The target was a STAS/SEC14 domain-containing protein from Polyangia.

Target sequence: MYTINNAVGALVEIRIWTPVTVEEAGAWSRDHDRVVDGVADTYVCFVDLVGATVFPPGAVEAYTAVMRDEPRLRRTGILLGTSAVQSLQVDRMLRDASNPVRRAYRDPLELLAWLDPVLGPLERVRLRSVMRQHGHVTELAHG

Starting binder sequence: QRRKRRRSKKKKESAEERRRRLLQWFLEAAKLFAKLAKMAKSSKDGESSRIREQIRELQQYFRWMLEEMRRSQ

Modelled complex:
Amino acid sequence: MYTINNAVGALVEIRIWTPVTVEEAGAWSRDHDRVVDGVADTYVCFVDLVGATVFPPGAVEAYTAVMRDEPRLRRTGILLGTSAVQSLQVDRMLRDASNPVRRAYRDPLELLAWLDPVLGPLERVRLRSVMRQHGHVTELAHG
Amino acid sequence: QRRKRRRSKKKKESAEERRRRLLQWFLEAAKLFAKLAKMAKSSKDGESSRIREQIRELQQYFRWMLEEMRRSQ
């Protein structure tokens, strides 16, 4: 299961839960293209993988293919779950796509620090609201 | 002018390249398994349930990799 949307400015919000089928990852690829086509200039991506564990190989291939074709991406911050296998799969995808603007973090505060420099004030507020809704920062969102 | 997304722009991976890639993934996963197994032997009760959960996830990953290797035959 996944969600993808652009609610505020250039911020693209992605959430993925397992189990995931290869067919579902293909649908995600098409929705990703549609959402980023709706952003006027560059975009900044937040990817929430906390509800995900292990991806089938075909899904990893689909995600990696999208990551290779993101010319307008400014930065991506990926929030990892607790699965060591997920971390291994994400690390593989990041190496294969070979773009240093993507980073993965377990700590939501480090992810915020990575994205904040390329976000405006309304986008920063939105990102913190999303993280709070997802349960990643259950207290006041300040460091 | 609307363009269809070009899926054929990516060069097709040969059967040998796919097998080498899957073997690389398998070796990385095996190293992780050995590390988790060592941690499970030495861990306190509270940590061992988290480690066992990760081992189950890794077993699922191994199953998918083996399945992918059979389909490549």
């Amino acid at each position: 299961m996944y969600t993808i949307n652009n609610a505020v400015g250039a911020l693209v919000e992605i959430r993925i839960w397992t189990p995931v089928t290869v067919e579902e990852a293909g649908a995600w690829s098409r929705d990703h293209d549609r959402v980023v086509d709706g952003v006027a200039d560059t975009y900044v991506c937040f990817v929430d993988l906390v509800g995900a564990t292990v991806f089938p190989p075909g899904a990893v291939e689909a995600y990696t293919a999208v990551m290779r074709d993101e010319p307008r991406l400014r930065r991506t911050g990926i929030l990892l779950g607790t699965s060591a296998v997920q971390s291994l799969q994400v690390d593989r995808m990041l190496r294969d796509a070979s773009n240093p603007v993507r980073r993965a973090y377990r700590d939501p505060l480090e992810l915020l620090a990575w994205l904040d420099p390329v976000l405006g004030p309304l986008e920063r507020v939105r990102l913190r609201s999303v993280m709070r809704q997802h349960g990643h920062v259950t207290e006041l969102a300040h460091g | 002018q609307r363009r269809k997304r070009r899926r054929s722009k990516k060069k097709k991976e040969s059967a040998e390249e796919r097998r080498r890639r899957l073997l690389q993934w398998f070796l990385e996963a095996a190293k992780l398994f050995a590390k988790l197994a060592k941690m499970a032997k030495s861990s306190k009760d509270g940590e061992s349930s988290r480690i066992r959960e990760q081992i189950r996830e890794l077993q699922q990953y191994f199953r998918w990799m083996l399945e992918e290797m059979r389909r490549s035959q």

All structures and binding effects described here, however plausible, were computed rather than measured.

## Round 1: Leu32 and Trp64

Editing the binder's Leu32 to Val and Trp64 to Asp was predicted to impair binding, and the starting design remained the incumbent. Leu32, in helix 1, had rested against target Ala84, Val85 and Leu88, while Trp64, in helix 2, had covered target Val54, Phe55, Pro56 and Pro57. The variant could not be placed reliably on the target. A shorter side chain and a charged one probably suited these nonpolar patches less well, but their effects were not separated.

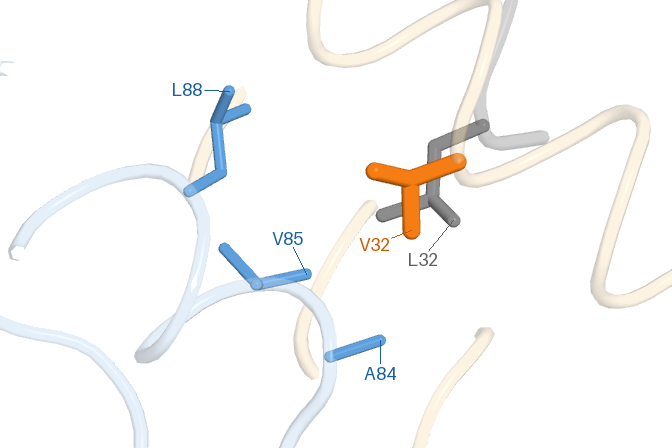
Leu32 to Val, with the old side chain in gray, the new one in orange, and target Ala84, Val85 and Leu88 in blue. Here and below, any dashes link polar atoms that lie close in one sampled model; the text counts only contacts that most of the models share.

## Round 2: Lys4

Lys4 to Glu, in the binder's N-terminal loop, had a neutral predicted effect and was not kept. Lys4 had made no persistent contact with the target, which may explain why reversing its charge mattered little. The variant's binding position was uncertain.

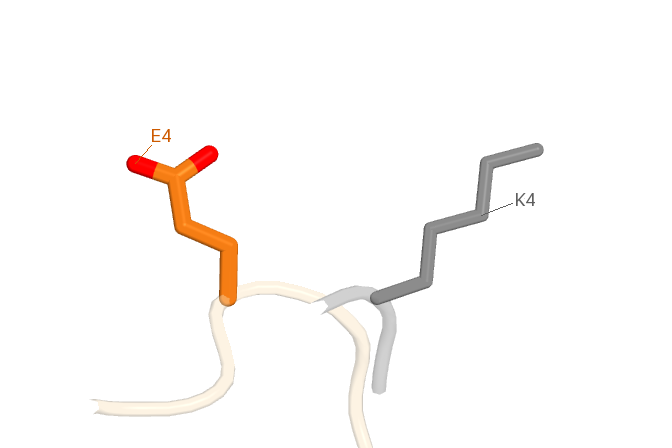
Lys4 to Glu, with the variant laid onto the earlier pose and no target residue near enough to draw.

## Round 3: Ala29

With Ala29 to Tyr in helix 1, the binder ranked worse. Ala29 had only grazed target Leu88. A bulky ring may not have fitted where a methyl group had been, although the variant gave no dependable model in which to check this.

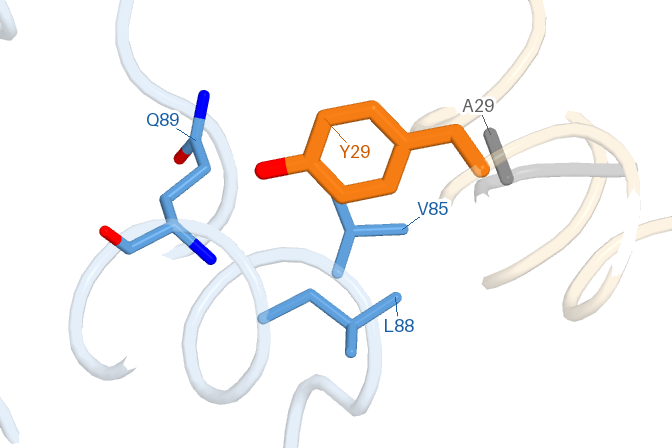
Ala29 to Tyr beside target Val85, Leu88 and Gln89.

## Round 4: Arg21, Leu32, Leu58 and Tyr61

A binder carrying Arg21 to Lys, Leu32 to Phe, Leu58 to Met and Tyr61 to Phe was inferior by the score. In the incumbent, Arg21 brushed target Arg92, while Leu32 from helix 1 and Leu58 and Tyr61 from helix 2 converged on target Val85. The variant's contacts were unresolved. Since the edits broadly preserved chemical character, the result suggested that exact shape mattered around this valine.

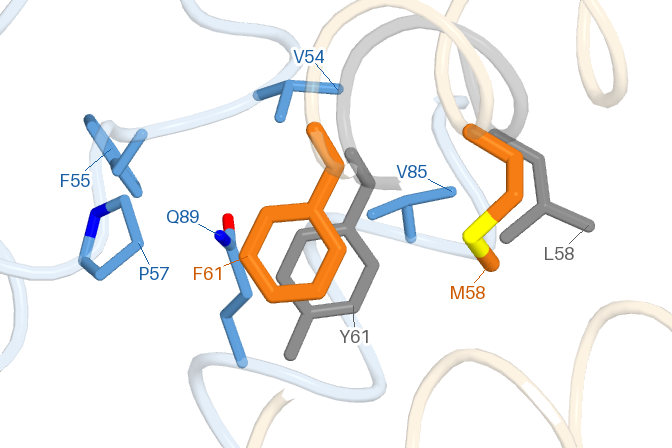
Tyr61 to Phe and Leu58 to Met, with target Val54, Phe55, Pro57, Val85 and Gln89.

## Round 5: Arg21, Glu28, Ala29 and Tyr61

Together, the binder edits Arg21 to Phe, Glu28 to Asp, Ala29 to Lys and Tyr61 to Met had a negative predicted effect. Glu28, in helix 1, had formed salt bridges with target Arg92 and Arg95, and Tyr61 had lain against target Val85 and Gln89. Either site could have suffered, but without a trustworthy placement the cause remained open.

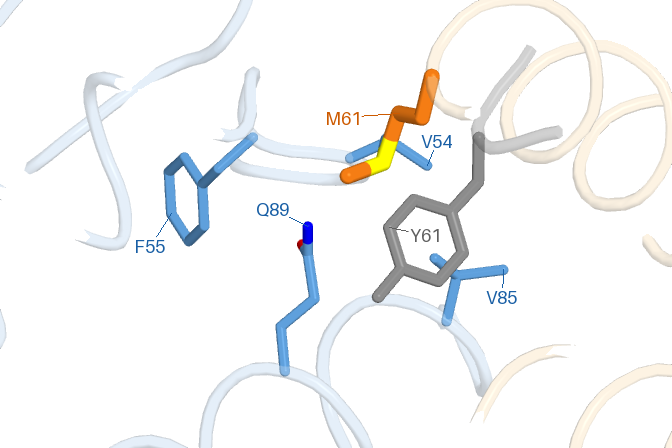
Tyr61 to Met among target Val54, Phe55, Val85 and Gln89.

## Round 6: Glu28 and Ala29

Glu28 to Arg, paired with Ala29 to Glu, made the binder rank worse. The first edit put a positive charge where an acid had paired with target Arg92 and Arg95, and the second put a negative charge near the target's nonpolar Leu88. Charge repulsion and a polarity mismatch were both reasonable explanations, though the new geometry was not established.

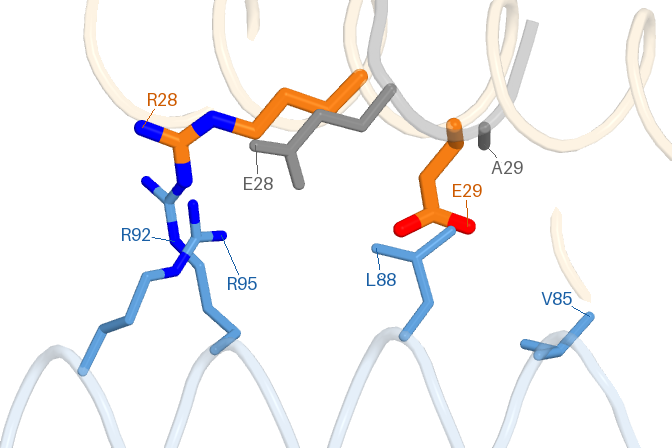
Glu28 to Arg and Ala29 to Glu, laid onto the earlier pose, with target Val85, Leu88, Arg92 and Arg95.

## Round 7: Leu58

The single binder edit Leu58 to Lys was predicted to impair binding. Leucine had offered target Val85 a hydrophobic partner, and the lysine variant found no well-defined position. The likely difficulty was the cost of drawing a charged group out of water against a nonpolar surface.

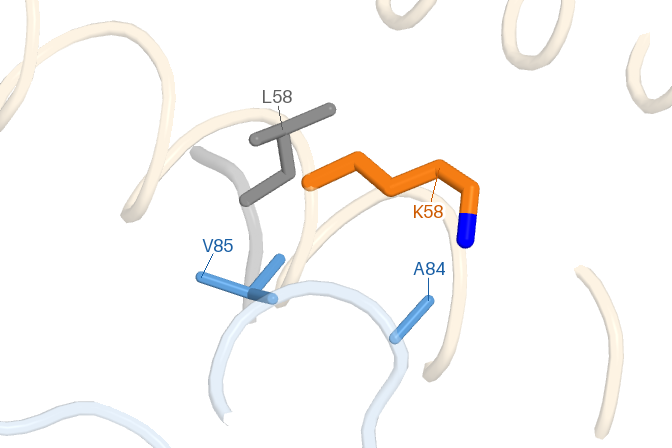
Leu58 to Lys next to target Ala84 and Val85.

## Round 8: Glu28, Leu58, Tyr61 and Trp64

Combining Glu28 to Asp, Leu58 to Ile, Tyr61 to Ser and Trp64 to Ile gave a binder that was inferior by the score. Helix 2 lost the aromatic rings that had met target Val85 and Gln89 and the target stretch from Val54 to Pro57. Smaller side chains presumably could not cover the same area, although the variant's own contacts were too uncertain to read.

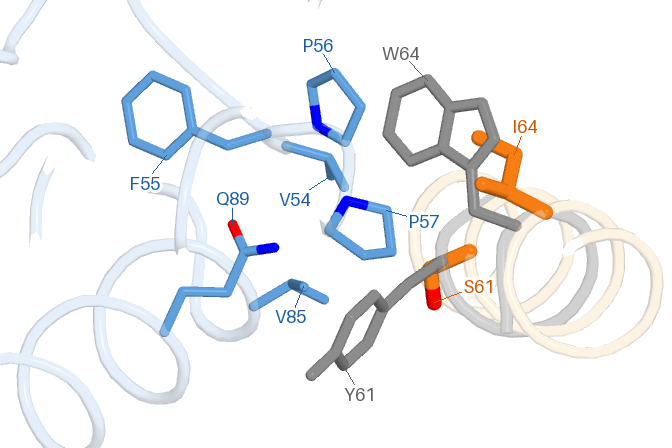
Trp64 to Ile and Tyr61 to Ser, laid onto the earlier pose, with target Val54 through Pro57, Val85 and Gln89.

## Round 9: Arg5, Trp25, Gln54 and Glu57

The binder next received Arg5 to Gln, Trp25 to Phe, Gln54 to Asn and Glu57 to Trp, and the predicted effect was negative. Arg5, in the loop, had formed a salt bridge with target Asp33, and Trp25, in helix 1, had leaned on target Arg92. In helix 2, Gln54 had hydrogen-bonded to the target backbone at Thr82 and Ala84, and Glu57 to target Ser83. With so much altered and no reliable complex, no single edit could be blamed.

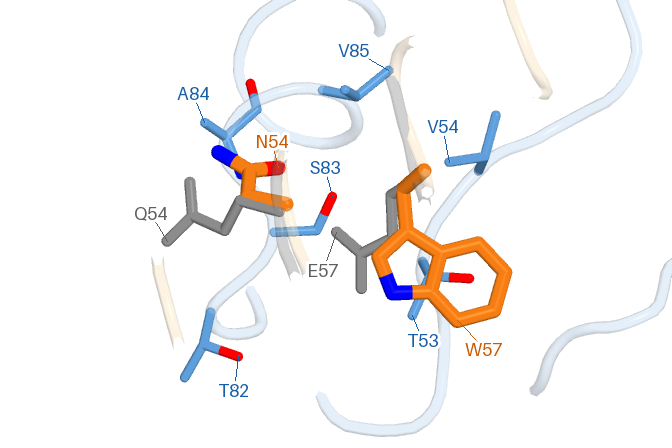
Glu57 to Trp and Gln54 to Asn, laid onto the earlier pose, with target Thr53, Val54 and Thr82 through Val85.

## Round 10: Tyr61

On its own, the binder edit Tyr61 to Ser ranked worse. The variant's placement was doubtful, but serine keeps a hydroxyl while giving up the ring and its reach. The tyrosine's bulk against target Val85 and Gln89 therefore appeared to matter.

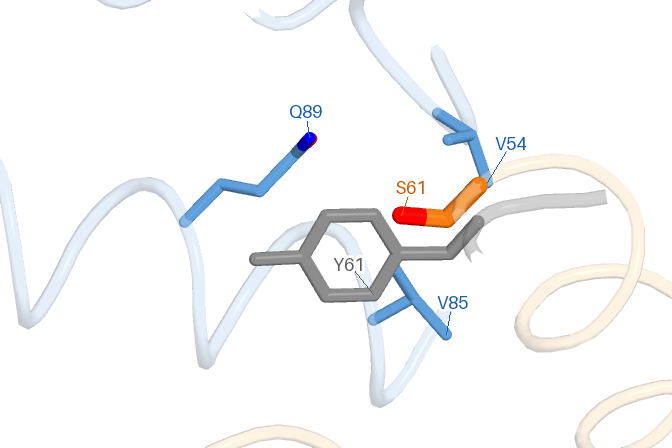
Tyr61 to Ser with target Val54, Val85 and Gln89.

## Round 11: Glu57 and Tyr61

Glu57 to Val and Tyr61 to Ile, in the binder's helix 2, were together predicted to impair binding, so the starting design was still the incumbent. The old side chains had met target Thr53, Val54, Ser83, Val85 and Gln89; the new ones could not be located with confidence. Loss of the ring may have been enough, as in round 10, and both replacements were also beta-branched, a shape that helices tend to accommodate less readily.

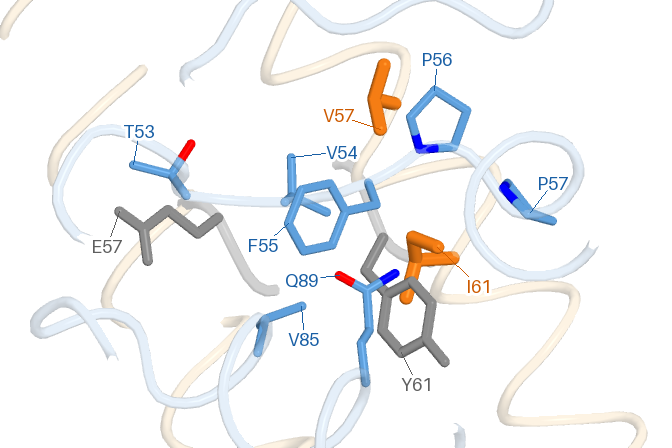
Tyr61 to Ile and Glu57 to Val, with target Thr53 through Pro57, Val85 and Gln89.

## Round 12: Arg7 and Glu57

With Arg7 to Leu and Glu57 to Leu, the binder ranked far better and became the incumbent. Loop position 7 had no lasting target contact before or after. Leu57 stayed against target Thr53 but gave up the glutamate's contact with target Val54 and its hydrogen bond to Ser83.

Elsewhere, binder Glu68 was no longer close to the like-charged target Glu61 and settled against target Pro57. Binder Arg6 gained a salt bridge to target Asp69, while binder Arg5 lost its bridge to target Asp33. Leucine may have suited the uncharged surface at Thr53 better than glutamate, but neither edit was tested alone.

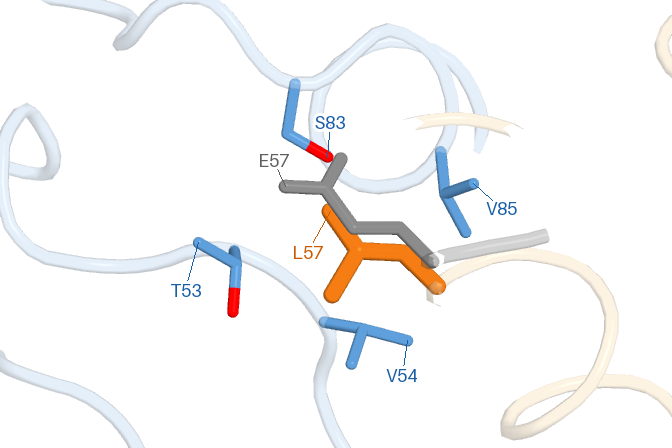
Glu57 to Leu beside target Thr53, Val54, Ser83 and Val85.

## Round 13: Tyr61

Tyr61 to Asn, made in the new incumbent, had a strongly negative predicted effect. The tyrosine had spanned target Val54, Val85 and Gln89, and without it the binder had no convincing placement. As with serine, a small polar side chain seemed unable to replace the ring.

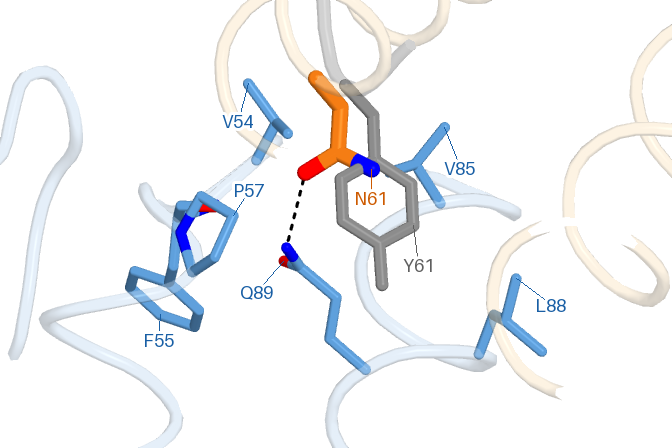
Tyr61 to Asn among target Val54, Phe55, Pro57, Val85, Leu88 and Gln89.

## Round 14: Arg3 and Trp25

Arg3 to Glu and Trp25 to Phe left the binder far inferior by the score. Glu3 still touched target Arg30, as Arg3 had. Trp25 had reached target Pro57, Val60 and Arg92, whereas Phe25 met only Arg92. Binder Glu28 gained contact with target Leu88, but binder Arg18 lost a salt bridge to target Glu61, and binder Glu68 left target Pro57. Reduced packing, the loop's lower positive charge or both could have been responsible.

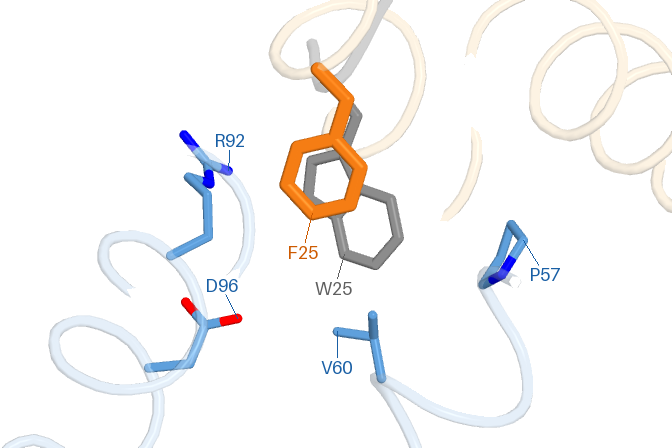
Trp25 to Phe with target Pro57, Val60, Arg92 and Asp96.

## Round 15: Lys10

Lys10 to Leu, in the binder's loop, was predicted to improve binding greatly and was carried forward. Neither side chain held a stable contact with the target. Binder Arg6, however, gained a hydrogen bond to target Ser29 and contact with target Ala65, while binder Glu13 came near the like-charged target Glu61. The edit may have acted indirectly through the loop's conformation, since contacts at position 10 did not explain the gain.

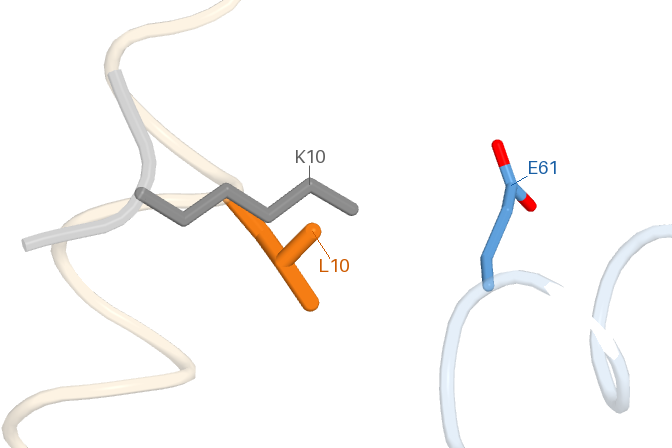
Lys10 to Leu, shown with target Glu61.

## Round 16: Arg3, Arg5, Arg6 and Glu28

A binder with Arg3 to Ala, Arg5 to Lys, Arg6 to Glu and Glu28 to Asp ranked far worse. In the incumbent, Arg3 touched target Arg30 and Arg5 paired with target Asp69. Arg6 formed salt bridges with target Asp33 and Asp69, hydrogen-bonded to Ser29 and lay along Ala65 and Val66.

All the edited loop positions disengaged, and binder Arg2 also lost target Asp33 and Asp69. Asp28 kept the bridge to target Arg92 and met Leu88, but no longer paired with Arg95. Placing an acid at position 6, which had faced target aspartates, was a likely contributor, though it was not isolated.

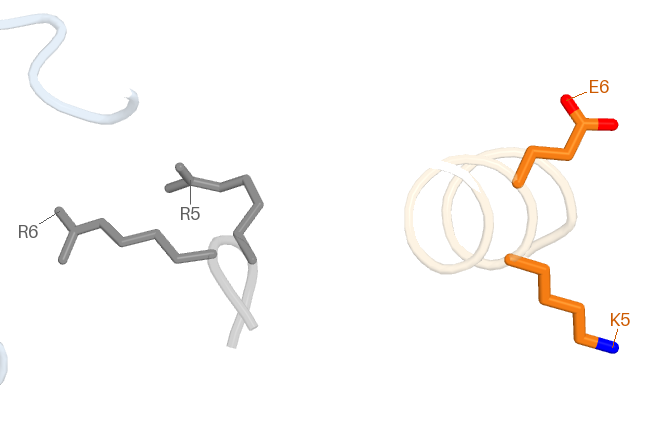
Arg6 to Glu and Arg5 to Lys, with the old binder laid onto the new pose and no target residue close enough to draw.

## Round 17: Gln1

At the binder's N terminus, Gln1 to Met had a large negative predicted effect. Neither residue engaged the target consistently, yet binder Arg2 lost its salt bridge to target Asp33 and its contact with Asp69, and binder Arg3 lost target Arg30. The modelled loop thus seemed sensitive even to edits outside the interface.

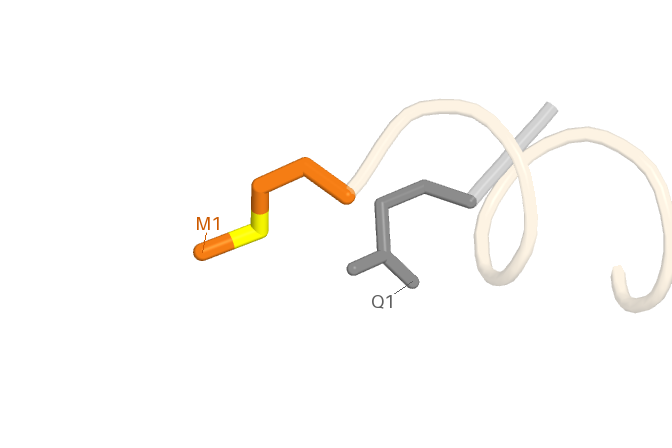
Gln1 to Met, with the old binder laid onto the new pose and no target residue within drawing range.

## Round 18: Gln1, Trp25, Glu28 and Met65

Gln1 to Met, Trp25 to Phe, Glu28 to Asp and Met65 to Ile produced a binder that was superior by the score, and all four edits entered the incumbent. Met1 lightly touched target Asp37. Phe25 retained the tryptophan's contacts with target Pro57, Val60, Glu61 and Arg92. Asp28 remained paired with target Arg92, trading the Arg95 bridge for contact with Leu88. Ile65, in helix 2, only grazed target Pro57, as methionine had.

Binder Gln24 newly met target Arg92 and binder Tyr61 reached target Pro57, while binder Arg2 lost target Asp33, Asp37 and Asp69. Smaller side chains at positions 25 and 28 may have let the helices settle more closely in this combination. The first three edits had each appeared in variants that ranked worse, so their effects apparently depended on context; Met65 to Ile was new but was not tested alone.

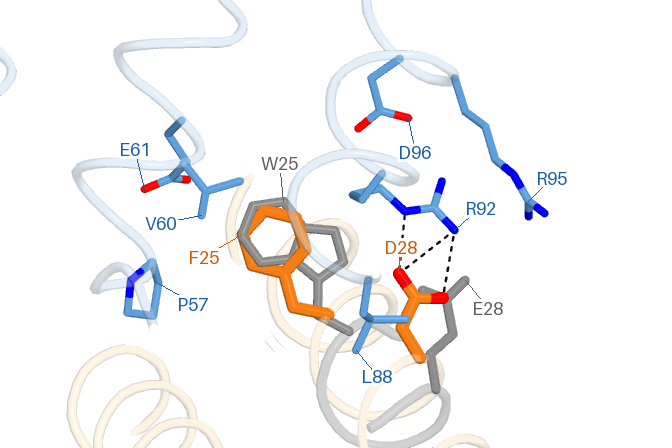
Trp25 to Phe and Glu28 to Asp, with target Pro57, Val60, Glu61, Leu88, Arg92, Arg95 and Asp96.

## Round 19: Arg6, Leu22, Gln24 and Trp64

The binder edits Arg6 to Lys, Leu22 to Val, Gln24 to Gly and Trp64 to Glu were predicted to impair binding severely and were discarded. Arg6 had bridged to target Asp33, hydrogen-bonded to the Ala65 backbone and contacted Val66 and Asp69, whereas Lys6 merely skimmed Asp69. Glu64 kept only faint contact with target Pro56 and Pro57, losing Val54 and Phe55. In helix 1, Val22 lost a marginal contact with target Pro57, and Gly24 met target Arg92 through a backbone hydrogen bond instead of side-chain packing.

Binder Gln54 and Leu57 gained contacts, but binder Arg18, Phe25 and Tyr61 lost target Glu61, Val60 and Pro57, respectively. Removing arginine's branched hydrogen-bonding group and tryptophan's broad ring offered the likeliest explanation, and glycine may also have weakened the helix.

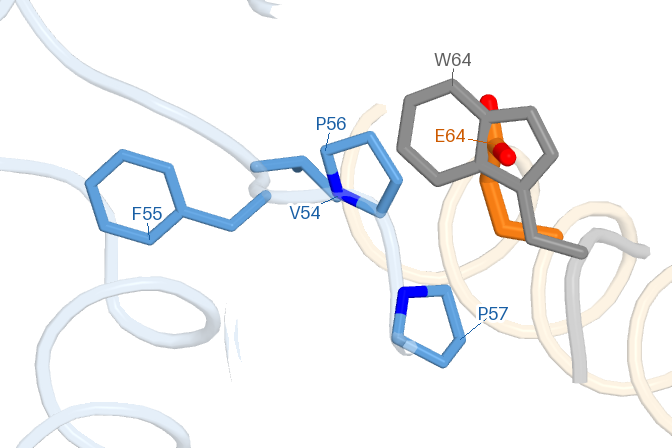
Trp64 to Glu beside target Val54, Phe55, Pro56 and Pro57.

## The resulting design

The best design was that of round 18, which ranked far better than the start and had a confidently predicted interface. It carried Gln1 to Met, Arg7 to Leu, Lys10 to Leu, Trp25 to Phe, Glu28 to Asp, Glu57 to Leu and Met65 to Ile.

Final binder sequence: MRRKRRLSKLKKESAEERRRRLLQFFLDAAKLFAKLAKMAKSSKDGESSRIREQIRLLQQYFRWILEEMRRSQ

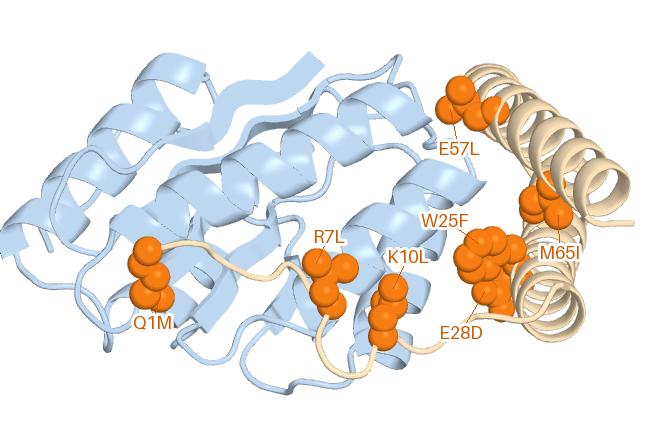
The whole final complex, with the target in pale blue, the binder in pale orange and side chains that differ from the start as orange spheres.

## What the predictions favored

The predictions favored a hydrophobic center with large aromatic side chains on the binder's helix 2: Tyr61 against target Val54, Pro57, Val85 and Gln89, and Trp64 across target Val54 through Pro57. Binder Leu32 and Leu58 completed the packing around target Val85, binder Leu57 met target Thr53, and binder Gln54 hydrogen-bonded to the backbone of target Ala84. Single edits supported the choices at positions 58 and 61, whereas the rest depended on combined edits and modelled contacts.

Around this center, the best design largely matched the target's charges. An acid at binder position 28 paired with target Arg92, which also met an aromatic ring at binder position 25. Binder Arg18 and Arg21 paired with target Glu61, and the loop's Arg3 and Arg6 engaged the acidic patch of target Asp33, Asp37 and Asp69. Leucine was strongly preferred to lysine at binder position 10, apparently for indirect reasons.

The predictions argued against small polar residues at binder position 61, lysine at 58 and a bulky ring at 29. Less directly, they disfavored an acid at 64, a positive charge at 28 and replacement of Arg6, even by lysine. Because loop edits shifted distant contacts, and the same edit could appear in both better and worse designs, these preferences were best read within the whole sequence.